# A minibinder against a Strongyloidoidea ShKT domain-containing protein

The starting design is a helical minibinder of 84 residues, and it has no reliably predicted position on its target. That target is a ShKT domain-containing protein from Strongyloidoidea, and the sequence used may be a single domain of it. All structures and effects described here are computed rather than measured, so real binding may differ.

Target sequence: MPCCLETIGRNSCEEMSRTKPYAFEEKCENDPDFAIIQCCQTCQTSVKDYGLKIFKKGKKSKECFDRHAKKFCLQFLYRLGAWSGMQNNEMSCEGDSLPLAFRICRKTCGFCDRRLYINNNVSDYCKEREKKYLN

Starting design: SDKEEIEYILNLLVAVMDAIEKLVDKDPGAADKLLKMNAKQLINYLAKKYPASFKGIDLKKLKKVSPKHMKRMEKVLKKFIAQA

This is the structural model for those sequences.
Amino acid sequence: MPCCLETIGRNSCEEMSRTKPYAFEEKCENDPDFAIIQCCQTCQTSVKDYGLKIFKKGKKSKECFDRHAKKFCLQFLYRLGAWSGMQNNEMSCEGDSLPLAFRICRKTCGFCDRRLYINNNVSDYCKEREKKYLN
Amino acid sequence: SDKEEIEYILNLLVAVMDAIEKLVDKDPGAADKLLKMNAKQLINYLAKKYPASFKGIDLKKLKKVSPKHMKRMEKVLKKFIAQA
């Protein structure tokens, strides 16, 4: 599962919350990219509880979709780890591209699987980021 | 070429995953059976059951896929089935 990120920036997220509080809260509730990746800290999102709620129907959930064709998103999935002979391997579901993969290839990358959230199965991206912050 | 093999694999993966979704949608317990198959068994089984999903896929070319790519496809497909 993804981790709580604030990619838009705390000051921007807090300004949005202050100036348009109802629109901000609606996005925190209904937009997984906003709630988890863009403004997670300001939304005060529990990623585990939010994922269990928003993905209660798994792959059939309203918020479980890809923004690109399945064939394009499969390139993310097929490149899990180092794949010898490929020159462009910068994108994957579980590496530094996780925020992008969650936004554009959410279904194909498997982020709609409730077992990720039940088991707290945090991505390698998040584990490496957590190590950095603890030191 | 390696690019042609990768393109074939990506098209094949789209077909296989489409067929898996159709099967699991009708029979939620089917995933356990699929997880016991290797990649070749899985592809052949699904191509017989859901031939429409494999339209435009030349299954004879599967014999030309390298062992490296066969192993990678199996890993990807097993992850997909486990999340179904």
């Amino acid at each position: 599962m993804p981790c709580c990120l604030e990619t838009i920036g705390r000051n921007s997220c807090e300004e949005m919350s202050r100036t348009k509080p109802y629109a901000f809260e609606e996005k925190c509730e209904n937009d997984p990219d906003f709630a988890i990746i863009q403004c997670c800290q300001t939304c005060q999102t529990s990623v585990k509880d939010y994922g269990l709620k928003i993905f209660k129907k798994g792959k059939k959930s309203k918020e479980c979709f890809d923004r690109h064709a399945k064939k394009f998103c499969l390139q993310f999935l097929y490149r899990l780890g180092a794949w010898s002979g490929m020159q462009n391997n910068e994108m994957s579901c579980e590496g530094d591209s996780l925020p992008l993969a969650f936004r554009i290839c959410r279904k194909t990358c498997g982020f709609c699987d409730r077992r990720l959230y039940i088991n707290n199965n945090v991505s390698d991206y998040c584990k490496e980021r957590e190590k950095k912050y603890l030191n | 070429s390696d690019k042609e093999e990768i393109e074939y694999i990506l098209n094949l993966l789209v077909a296989v995953m489409d067929a898996i979704e159709k099967l699991v949608d009708k029979d939620p317990g089917a995933a356990d059976k699929l997880l016991k198959m290797n990649a070749k068994q899985l592809i052949n089984y699904l191509a017989k059951k859901y031939p429409a999903s494999f339209k435009g896929i030349d299954l004879k070319k599967l014999k030309k896929v390298s062992p490296k790519h066969m192993k990678r496809m199996e890993k990807v497909l097993k992850k997909f089935i486990a999340q179904a």

Each round makes replacements in the running best, which is at first the starting design.

## The binder's first and fifth helices

Round 1 tries Ile9→Lys + Leu13→Gln + Lys79→Glu, and the variant is predicted to bind worse than the start. Two hydrophobic side chains in helix 1 become polar or charged, and a charge in helix 5 reverses. Neither design has a dependable placement, so contacts cannot explain the decline.

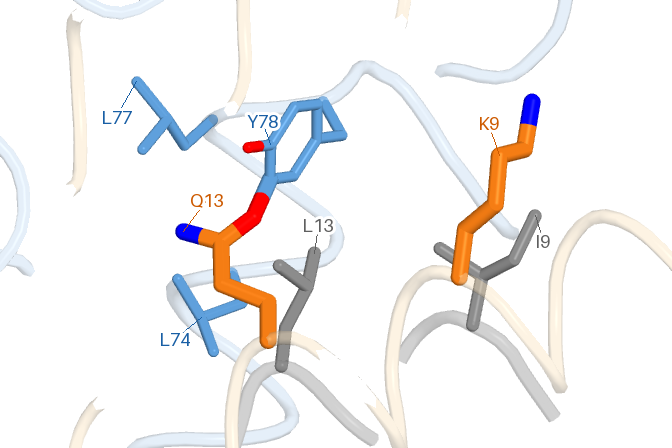
Leu13→Gln and Ile9→Lys beside target Leu74, Leu77 and Tyr78, with old side chains gray, new ones orange and target residues blue. These views use one predicted model apiece and draw its polar contacts as dashes; some don't hold up in repeat predictions, and the text doesn't count them.

In round 2, predicted affinity after Val14→Phe + His69→Phe is reduced. Helices 1 and 5 each receive a bulky hydrophobic ring, but the binder's position stays too uncertain to show what either would touch.

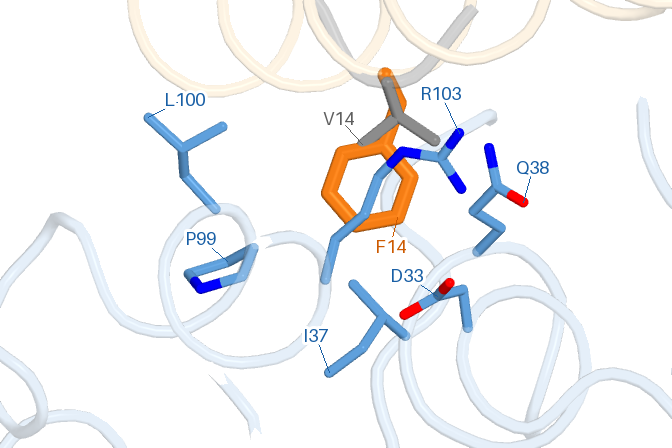
Val14→Phe near target Ile37, Pro99 and Leu100, with the old binder laid onto the new pose.

Round 3, Met17→Val + Arg72→Met, is computed to be neutral for binding. A shorter side chain in helix 1 and one less positive charge in helix 5 leave the placement unresolved. The start remains the running best.

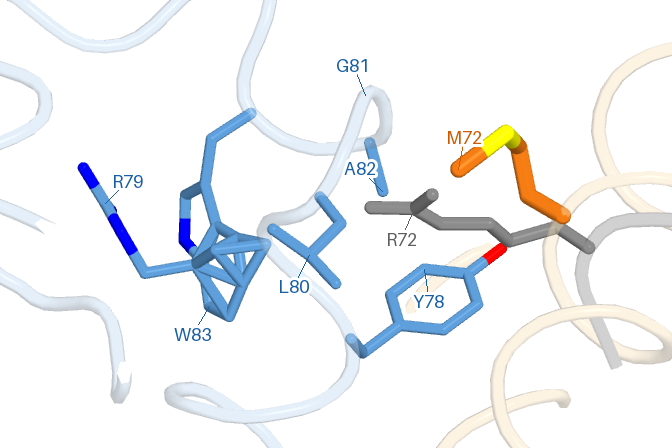
Arg72→Met with target Tyr78, Arg79 and Trp83.

In round 4, the affinity of Ile6→Phe + Leu13→Ile + Ala82→Tyr is estimated to be lower than that of the running best. The added aromatic surface brings no defined binding mode, and the three effects cannot be separated.

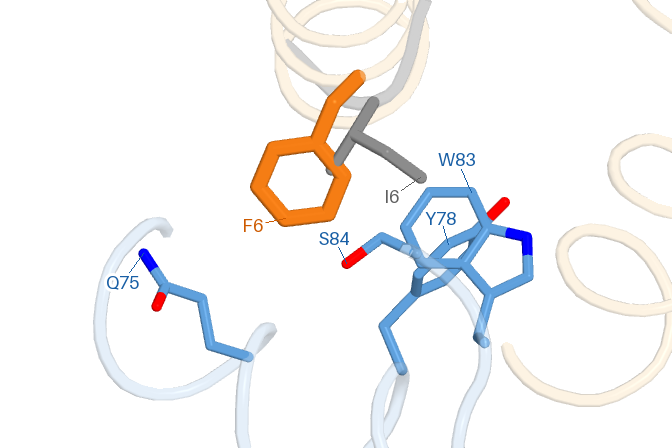
Ile6→Phe with target Gln75, Tyr78 and Trp83.

## The C-terminal tip and the face of helix 1

After Ala82→Lys + Gln83→Tyr + Ala84→Gln in round 5, the binder is expected to hold the target more tightly than the running best does. It now takes a well-defined position. The backbone of binder Lys82 hydrogen-bonds to target Arg115. Binder Tyr83 rests against target Cys109 and Gly110 and hydrogen-bonds to the backbone of that cysteine, while binder Gln84 hydrogen-bonds to target Lys59.

Tyrosine plausibly suits this spot because glycine leaves the backbone exposed for a flat ring to cover. No replacement is tested alone, however, and all three carry forward.

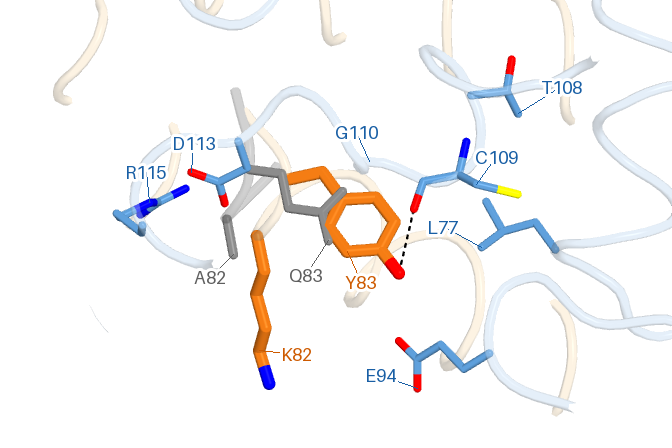
Gln83→Tyr and Ala82→Lys with target Cys109, Gly110 and Arg115.

Round 6 brings Asn11→Trp + Val14→Glu + Lys79→Tyr, and this variant is predicted to bind far worse. Beforehand, binder Asn11 hydrogen-bonds to target Lys71, and binder Val14 lies against target Lys70 and Lys71. Binder Lys79 touches target Leu77 and forms a salt bridge with target Glu94. The variant can no longer be placed reliably. Tyrosine cannot keep that salt bridge, and tryptophan may be too bulky for the asparagine's site.

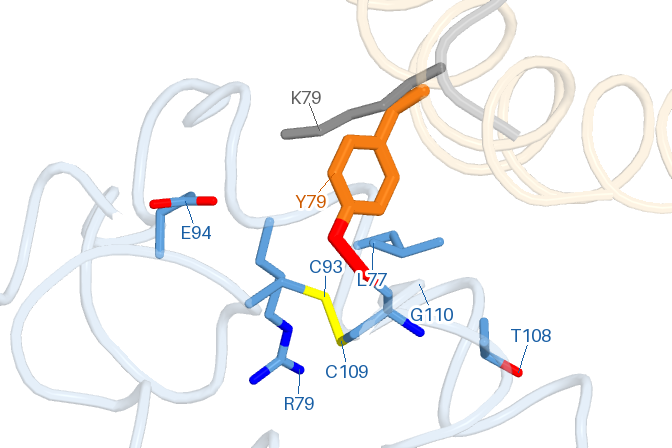
Lys79→Tyr with target Leu77, Arg79 and Glu94.

In round 7, modelled affinity after Ile6→Leu + Asn11→Trp + Tyr83→Val is sharply reduced, and the defined placement again disappears. Binder Ile6 normally touches target Leu80. At binder position 83, valine offers neither the ring nor the hydroxyl of the tyrosine that lies by target Cys109. Asn11→Trp is shared with round 6, which makes it a suspect without isolating it.

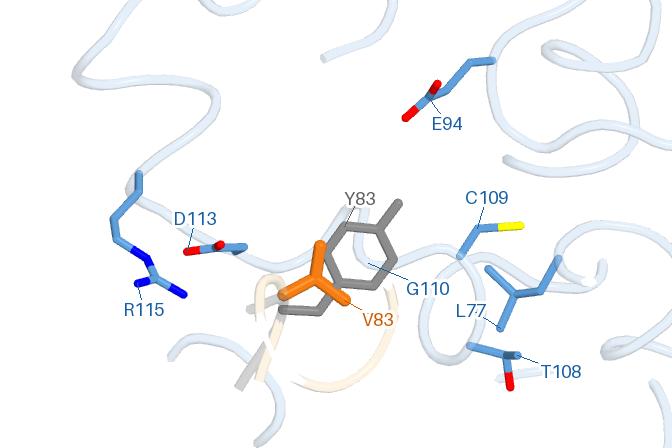
Tyr83→Val with target Thr108, Cys109 and Gly110.

## Around target Tyr78 and Lys71

In round 8, His69→Gln is predicted to be beneficial for binding. This helix 5 residue hydrogen-bonds to target Tyr78 both before and after, so the contacts alone do not explain the gain. A flexible amide may meet the tyrosine at a better angle than a rigid ring can. As the only change, Gln69 gets the credit and joins the running best.

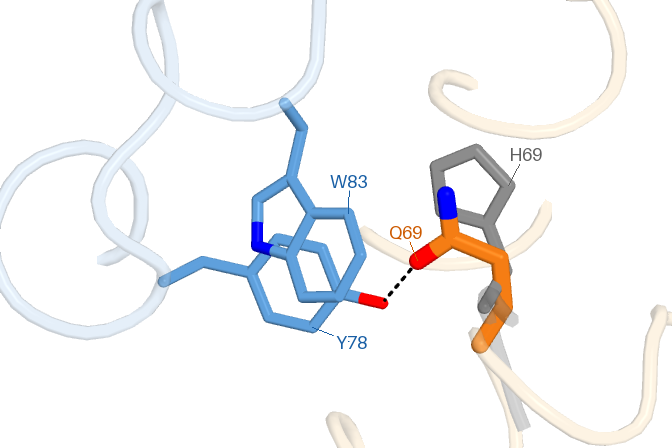
His69→Gln with target Tyr78 and Trp83.

For round 9, Asn11→Asp + Gln84→His, estimated affinity is below that of the running best. Binder Asp11 turns the hydrogen bond with target Lys71 into a salt bridge. Binder His84 now reaches target Lys59 through its own backbone, and it both leans on target Lys107 and hydrogen-bonds to that residue's backbone. Elsewhere, binder Asp25 loses its salt bridge to target Lys59. That loss may outweigh the new contacts, and neither replacement is kept.

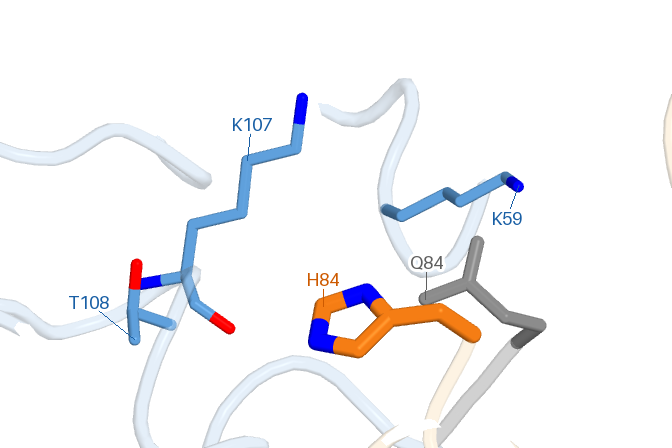
Gln84→His with target Lys59, Lys107 and Thr108.

After Leu10→Phe + Met17→Phe + Gln69→Lys in round 10, the binder is expected to hold on far more loosely than the running best. In that design, binder Leu10 touches target Lys71, binder Met17 sits against target Lys70 and Leu74, and binder Gln69 bonds to target Tyr78. The variant has no trustworthy placement. Two rigid rings may crowd the meeting helices, and the lysine brings positive charge toward an already basic surface.

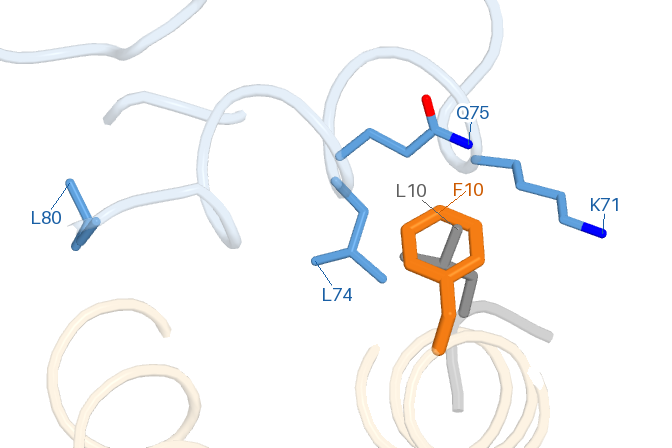
Leu10→Phe with target Lys71, Leu74, Gln75 and Leu80.

Round 11 makes Arg72→Lys + Glu74→Asp in helix 5, and the variant is predicted to bind better. Like the arginine, binder Lys72 hydrogen-bonds to the backbone of target Tyr78 and Arg79 and lies against that tyrosine, though it gives up contact with target Trp83. Binder residue 74 has no lasting target contact in either form. Both replacements keep their charge in a smaller side chain, and the contacts do not reveal why the pair helps. Both carry forward.

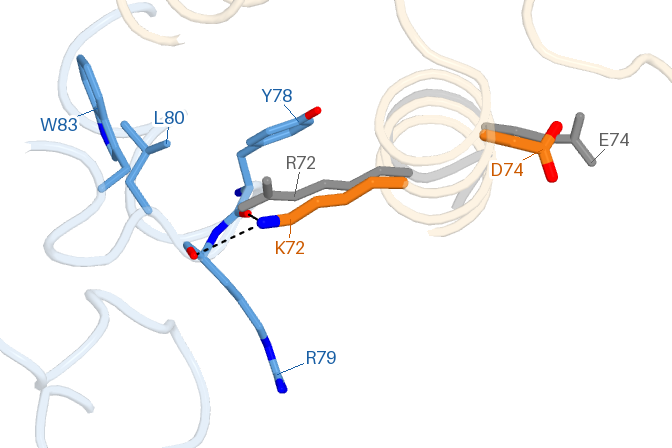
Arg72→Lys and Glu74→Asp with target Tyr78, Arg79 and Trp83.

## Around target Leu74 and the nearby lysines

Round 12, Asn11→Asp + Ala15→Val + Phe80→Leu, is computed to benefit binding. Binder Asp11 forms a salt bridge with target Lys71, and binder Leu80 reaches both target Leu74 and Leu77, where phenylalanine meets only the latter. Binder Val15, like the alanine, makes no persistent target contact. Helix 1 also gains packing, with binder Leu10, Val14 and Met17 picking up target Gln75, Leu74 and Thr108, respectively.

The smaller leucine may let the helices seat more closely. Since Asn11→Asp also appears in the weaker round 9 variant, its salt bridge does not guarantee a gain. All three replacements enter the running best.

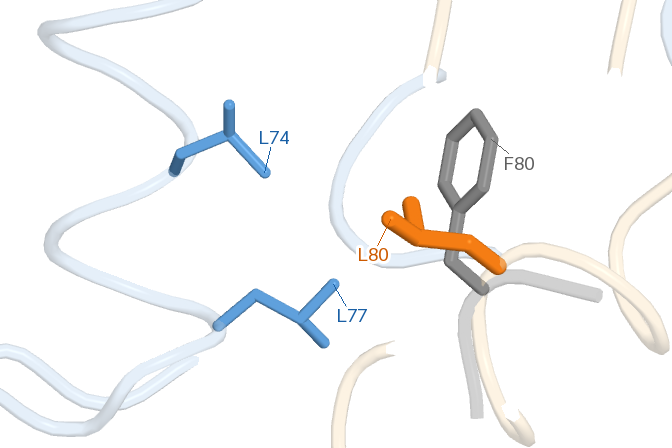
Phe80→Leu with target Leu74 and Leu77.

In round 13, the affinity of Val14→Ala + Gly29→Ser is estimated to be close to that of the running best. Binder Val14 sits against target Lys70, Lys71 and Leu74, which alanine only grazes. Binder Met17 loses target Leu74, while binder Asp11 gains packing against target Lys71, perhaps in compensation. Binder residue 29, in helix 2, has no regular target contact either way. The running best is unchanged.

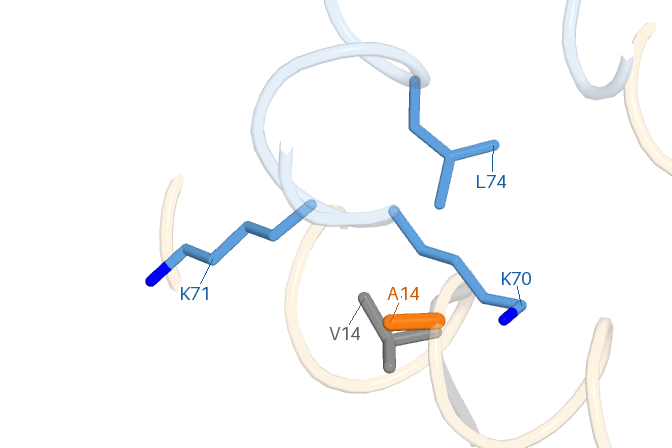
Val14→Ala with target Lys70, Lys71 and Leu74.

After Ile9→Leu + Leu13→Lys + Glu21→Met in round 14, the modelled hold on the target is much looser than that of the running best, and the placement becomes uncertain. Beforehand, binder Ile9 and Leu13 both touch target Tyr78, with the leucine also covering target Leu74, and binder Glu21 pairs with target Lys107. Lysine would put a charge into that hydrophobic patch, and methionine cannot form the salt bridge. Either could contribute.

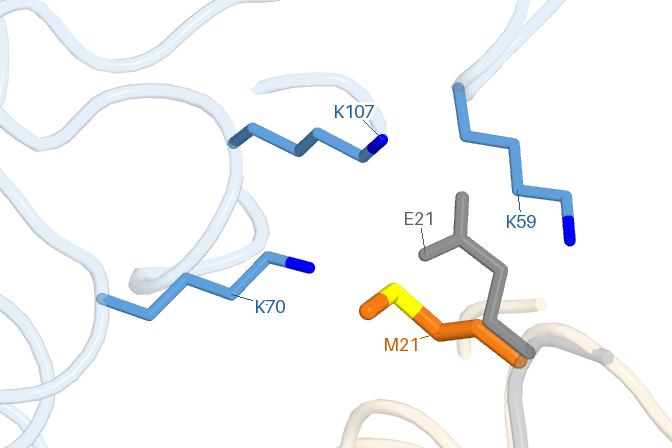
Glu21→Met near target Lys59, Lys70 and Lys107, with the variant laid onto the earlier design's pose.

Round 15 tests Val14→Ala alone, and the variant is predicted to bind about the same. Contact with target Lys70, Lys71 and Leu74 again becomes marginal, and binder Lys79 comes away from target Leu77. The valine's extra packing therefore appears to add little, although it stays in the running best.

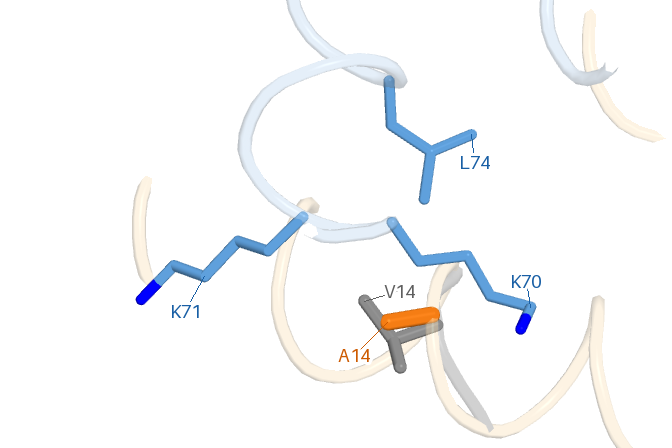
Val14→Ala beside target Lys70, Lys71 and Leu74.

In round 16, expected affinity after Ile6→Val + Leu10→Asn + Glu21→Gln is greatly reduced, and no clear binding mode remains. In the running best, binder Ile6 meets target Leu80, and binder Leu10 nestles among target Lys71, Leu74 and Gln75. Valine has less reach, and asparagine is costly to bury without hydrogen-bond partners. Glutamine keeps the shape of binder Glu21 but lacks the charge that attracts target Lys107. As in round 14, other replacements obscure what that charge is worth.

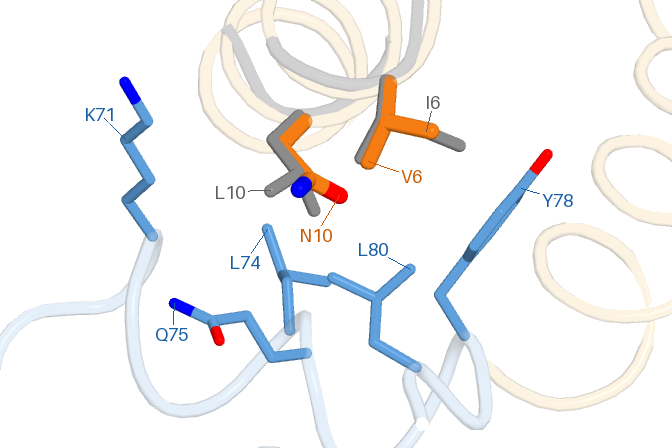
Leu10→Asn and Ile6→Val near target Lys71, Leu74, Gln75 and Leu80, with the variant laid onto the earlier design's pose.

## Around target Leu77 and along its helix

Round 17, Gln69→Leu + Lys79→Ala + Tyr83→Arg, is predicted to be strongly detrimental to binding. By this point binder Gln69 engages target Tyr78 through packing and through side-chain and backbone hydrogen bonds, and leucine keeps only the backbone bond. Binder Ala79 no longer reaches target Leu77. Binder Arg83 still touches target Cys109 and gains a salt bridge to target Glu94, but leaves target Gly110.

Binder Leu13, Asp18 and Val76 also lose their packing against target Leu74, Lys70 and Leu77, respectively. The new ion pair apparently cannot offset loosening along both binder helices.

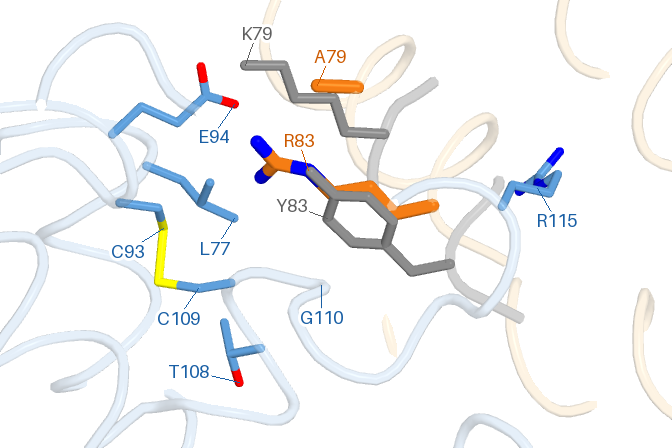
Tyr83→Arg and Lys79→Ala with target Leu77, Glu94, Cys109 and Gly110.

In round 18, the affinity of Lys72→Tyr + Leu80→Phe + Gln84→Asp is estimated to be far lower than that of the running best. The original residues meet target Tyr78, the target's Leu74 and Leu77 pair, and target Lys59, respectively, whereas the variant's position is unresolved. Earlier designs sit in a defined position with Phe80, so that reversal seems unlikely to be the whole cause. Tyrosine may be unable to reproduce the lysine's bond to the target backbone.

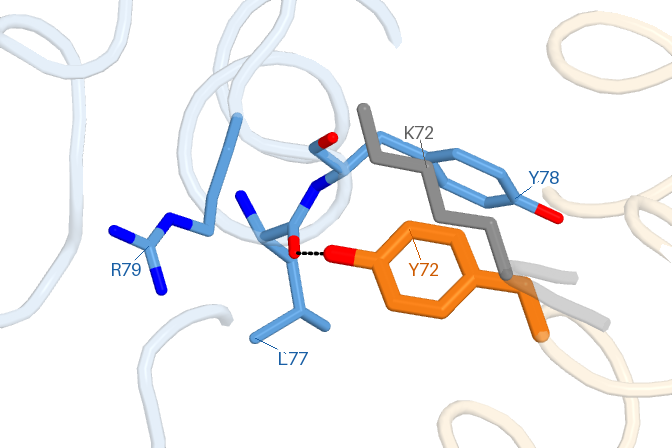
Lys72→Tyr with target Leu77, Tyr78 and Arg79.

After Val14→Ala + Asn44→Lys in round 19, the binder is expected to hold on about as tightly as the running best. Alanine once more just brushes target Lys70, Lys71 and Leu74, while binder Asp11 adds packing against target Lys71. Binder residue 44, in helix 3, makes no sustained target contact before or after. Neither replacement is kept.

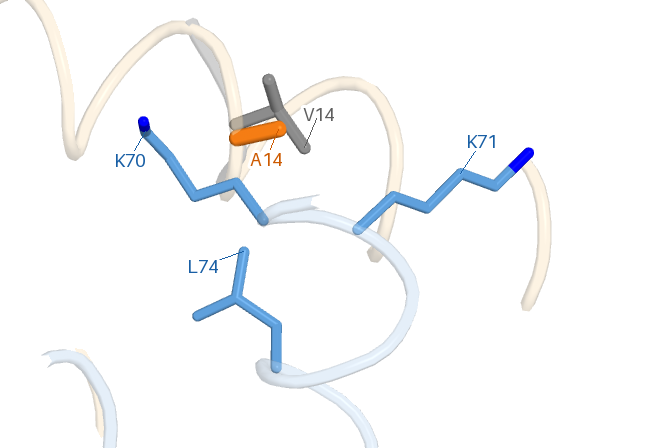
Val14→Ala near target Lys70, Lys71 and Leu74.

## The whole interface

The overall best is the round 12 design, which is predicted to bind far better than the start and has a confidently modelled interface. It carries Asn11→Asp + Ala15→Val + His69→Gln + Arg72→Lys + Glu74→Asp + Phe80→Leu + Ala82→Lys + Gln83→Tyr + Ala84→Gln.

Final design: SDKEEIEYILDLLVVVMDAIEKLVDKDPGAADKLLKMNAKQLINYLAKKYPASFKGIDLKKLKKVSPKQMKKMDKVLKKLIKYQ

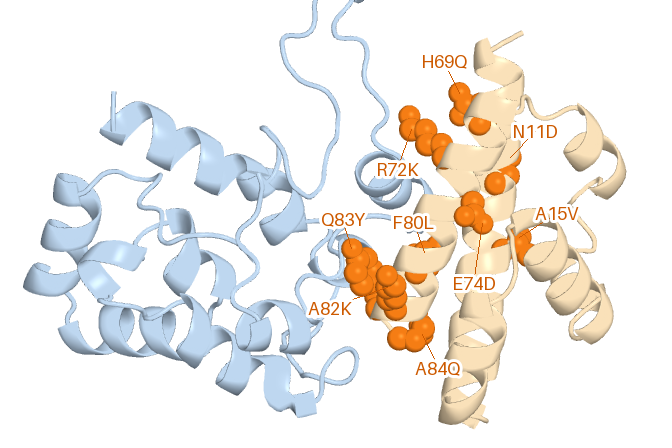
The final complex, with the target pale blue, the binder pale orange and side chains that differ from the start as orange spheres.

The predictions favor a binder whose helices 1 and 5 surround target Leu74, Leu77 and Tyr78 with medium-sized hydrophobic side chains. Binder Ile9, Leu10, Leu13, Met17, Val76 and Leu80 fill that role, and Ile6 extends it to target Leu80. Binder position 14 accepts valine or alanine. Along helix 1, the favored design answers target lysines with acids: Glu7 and Asp11 for target Lys71, Asp18 for target Lys70, Glu21 for target Lys107, and Asp25 for target Lys59 and Lys60.

On helix 5, the predictions favor glutamine at 69, the only gain isolated to one replacement, and lysine at 72, both hydrogen-bonding to target Tyr78. Binder Lys79 lends its long side chain to target Leu77. At the tip, the favored combination has the Lys82 backbone bonding to target Arg115, Tyr83 covering target Cys109 and Gly110, and Gln84 bonding to target Lys59.

The warnings all come from combined replacements, so each is tentative. The predictions disfavor bulky rings at binder positions 10, 11, 17 and 72, polar side chains at 10 and 13, loss of the acid at 21, and loss of the amide at 69 or the ring at 83. They also argue against gaining a salt bridge at the expense of contacts elsewhere in the interface.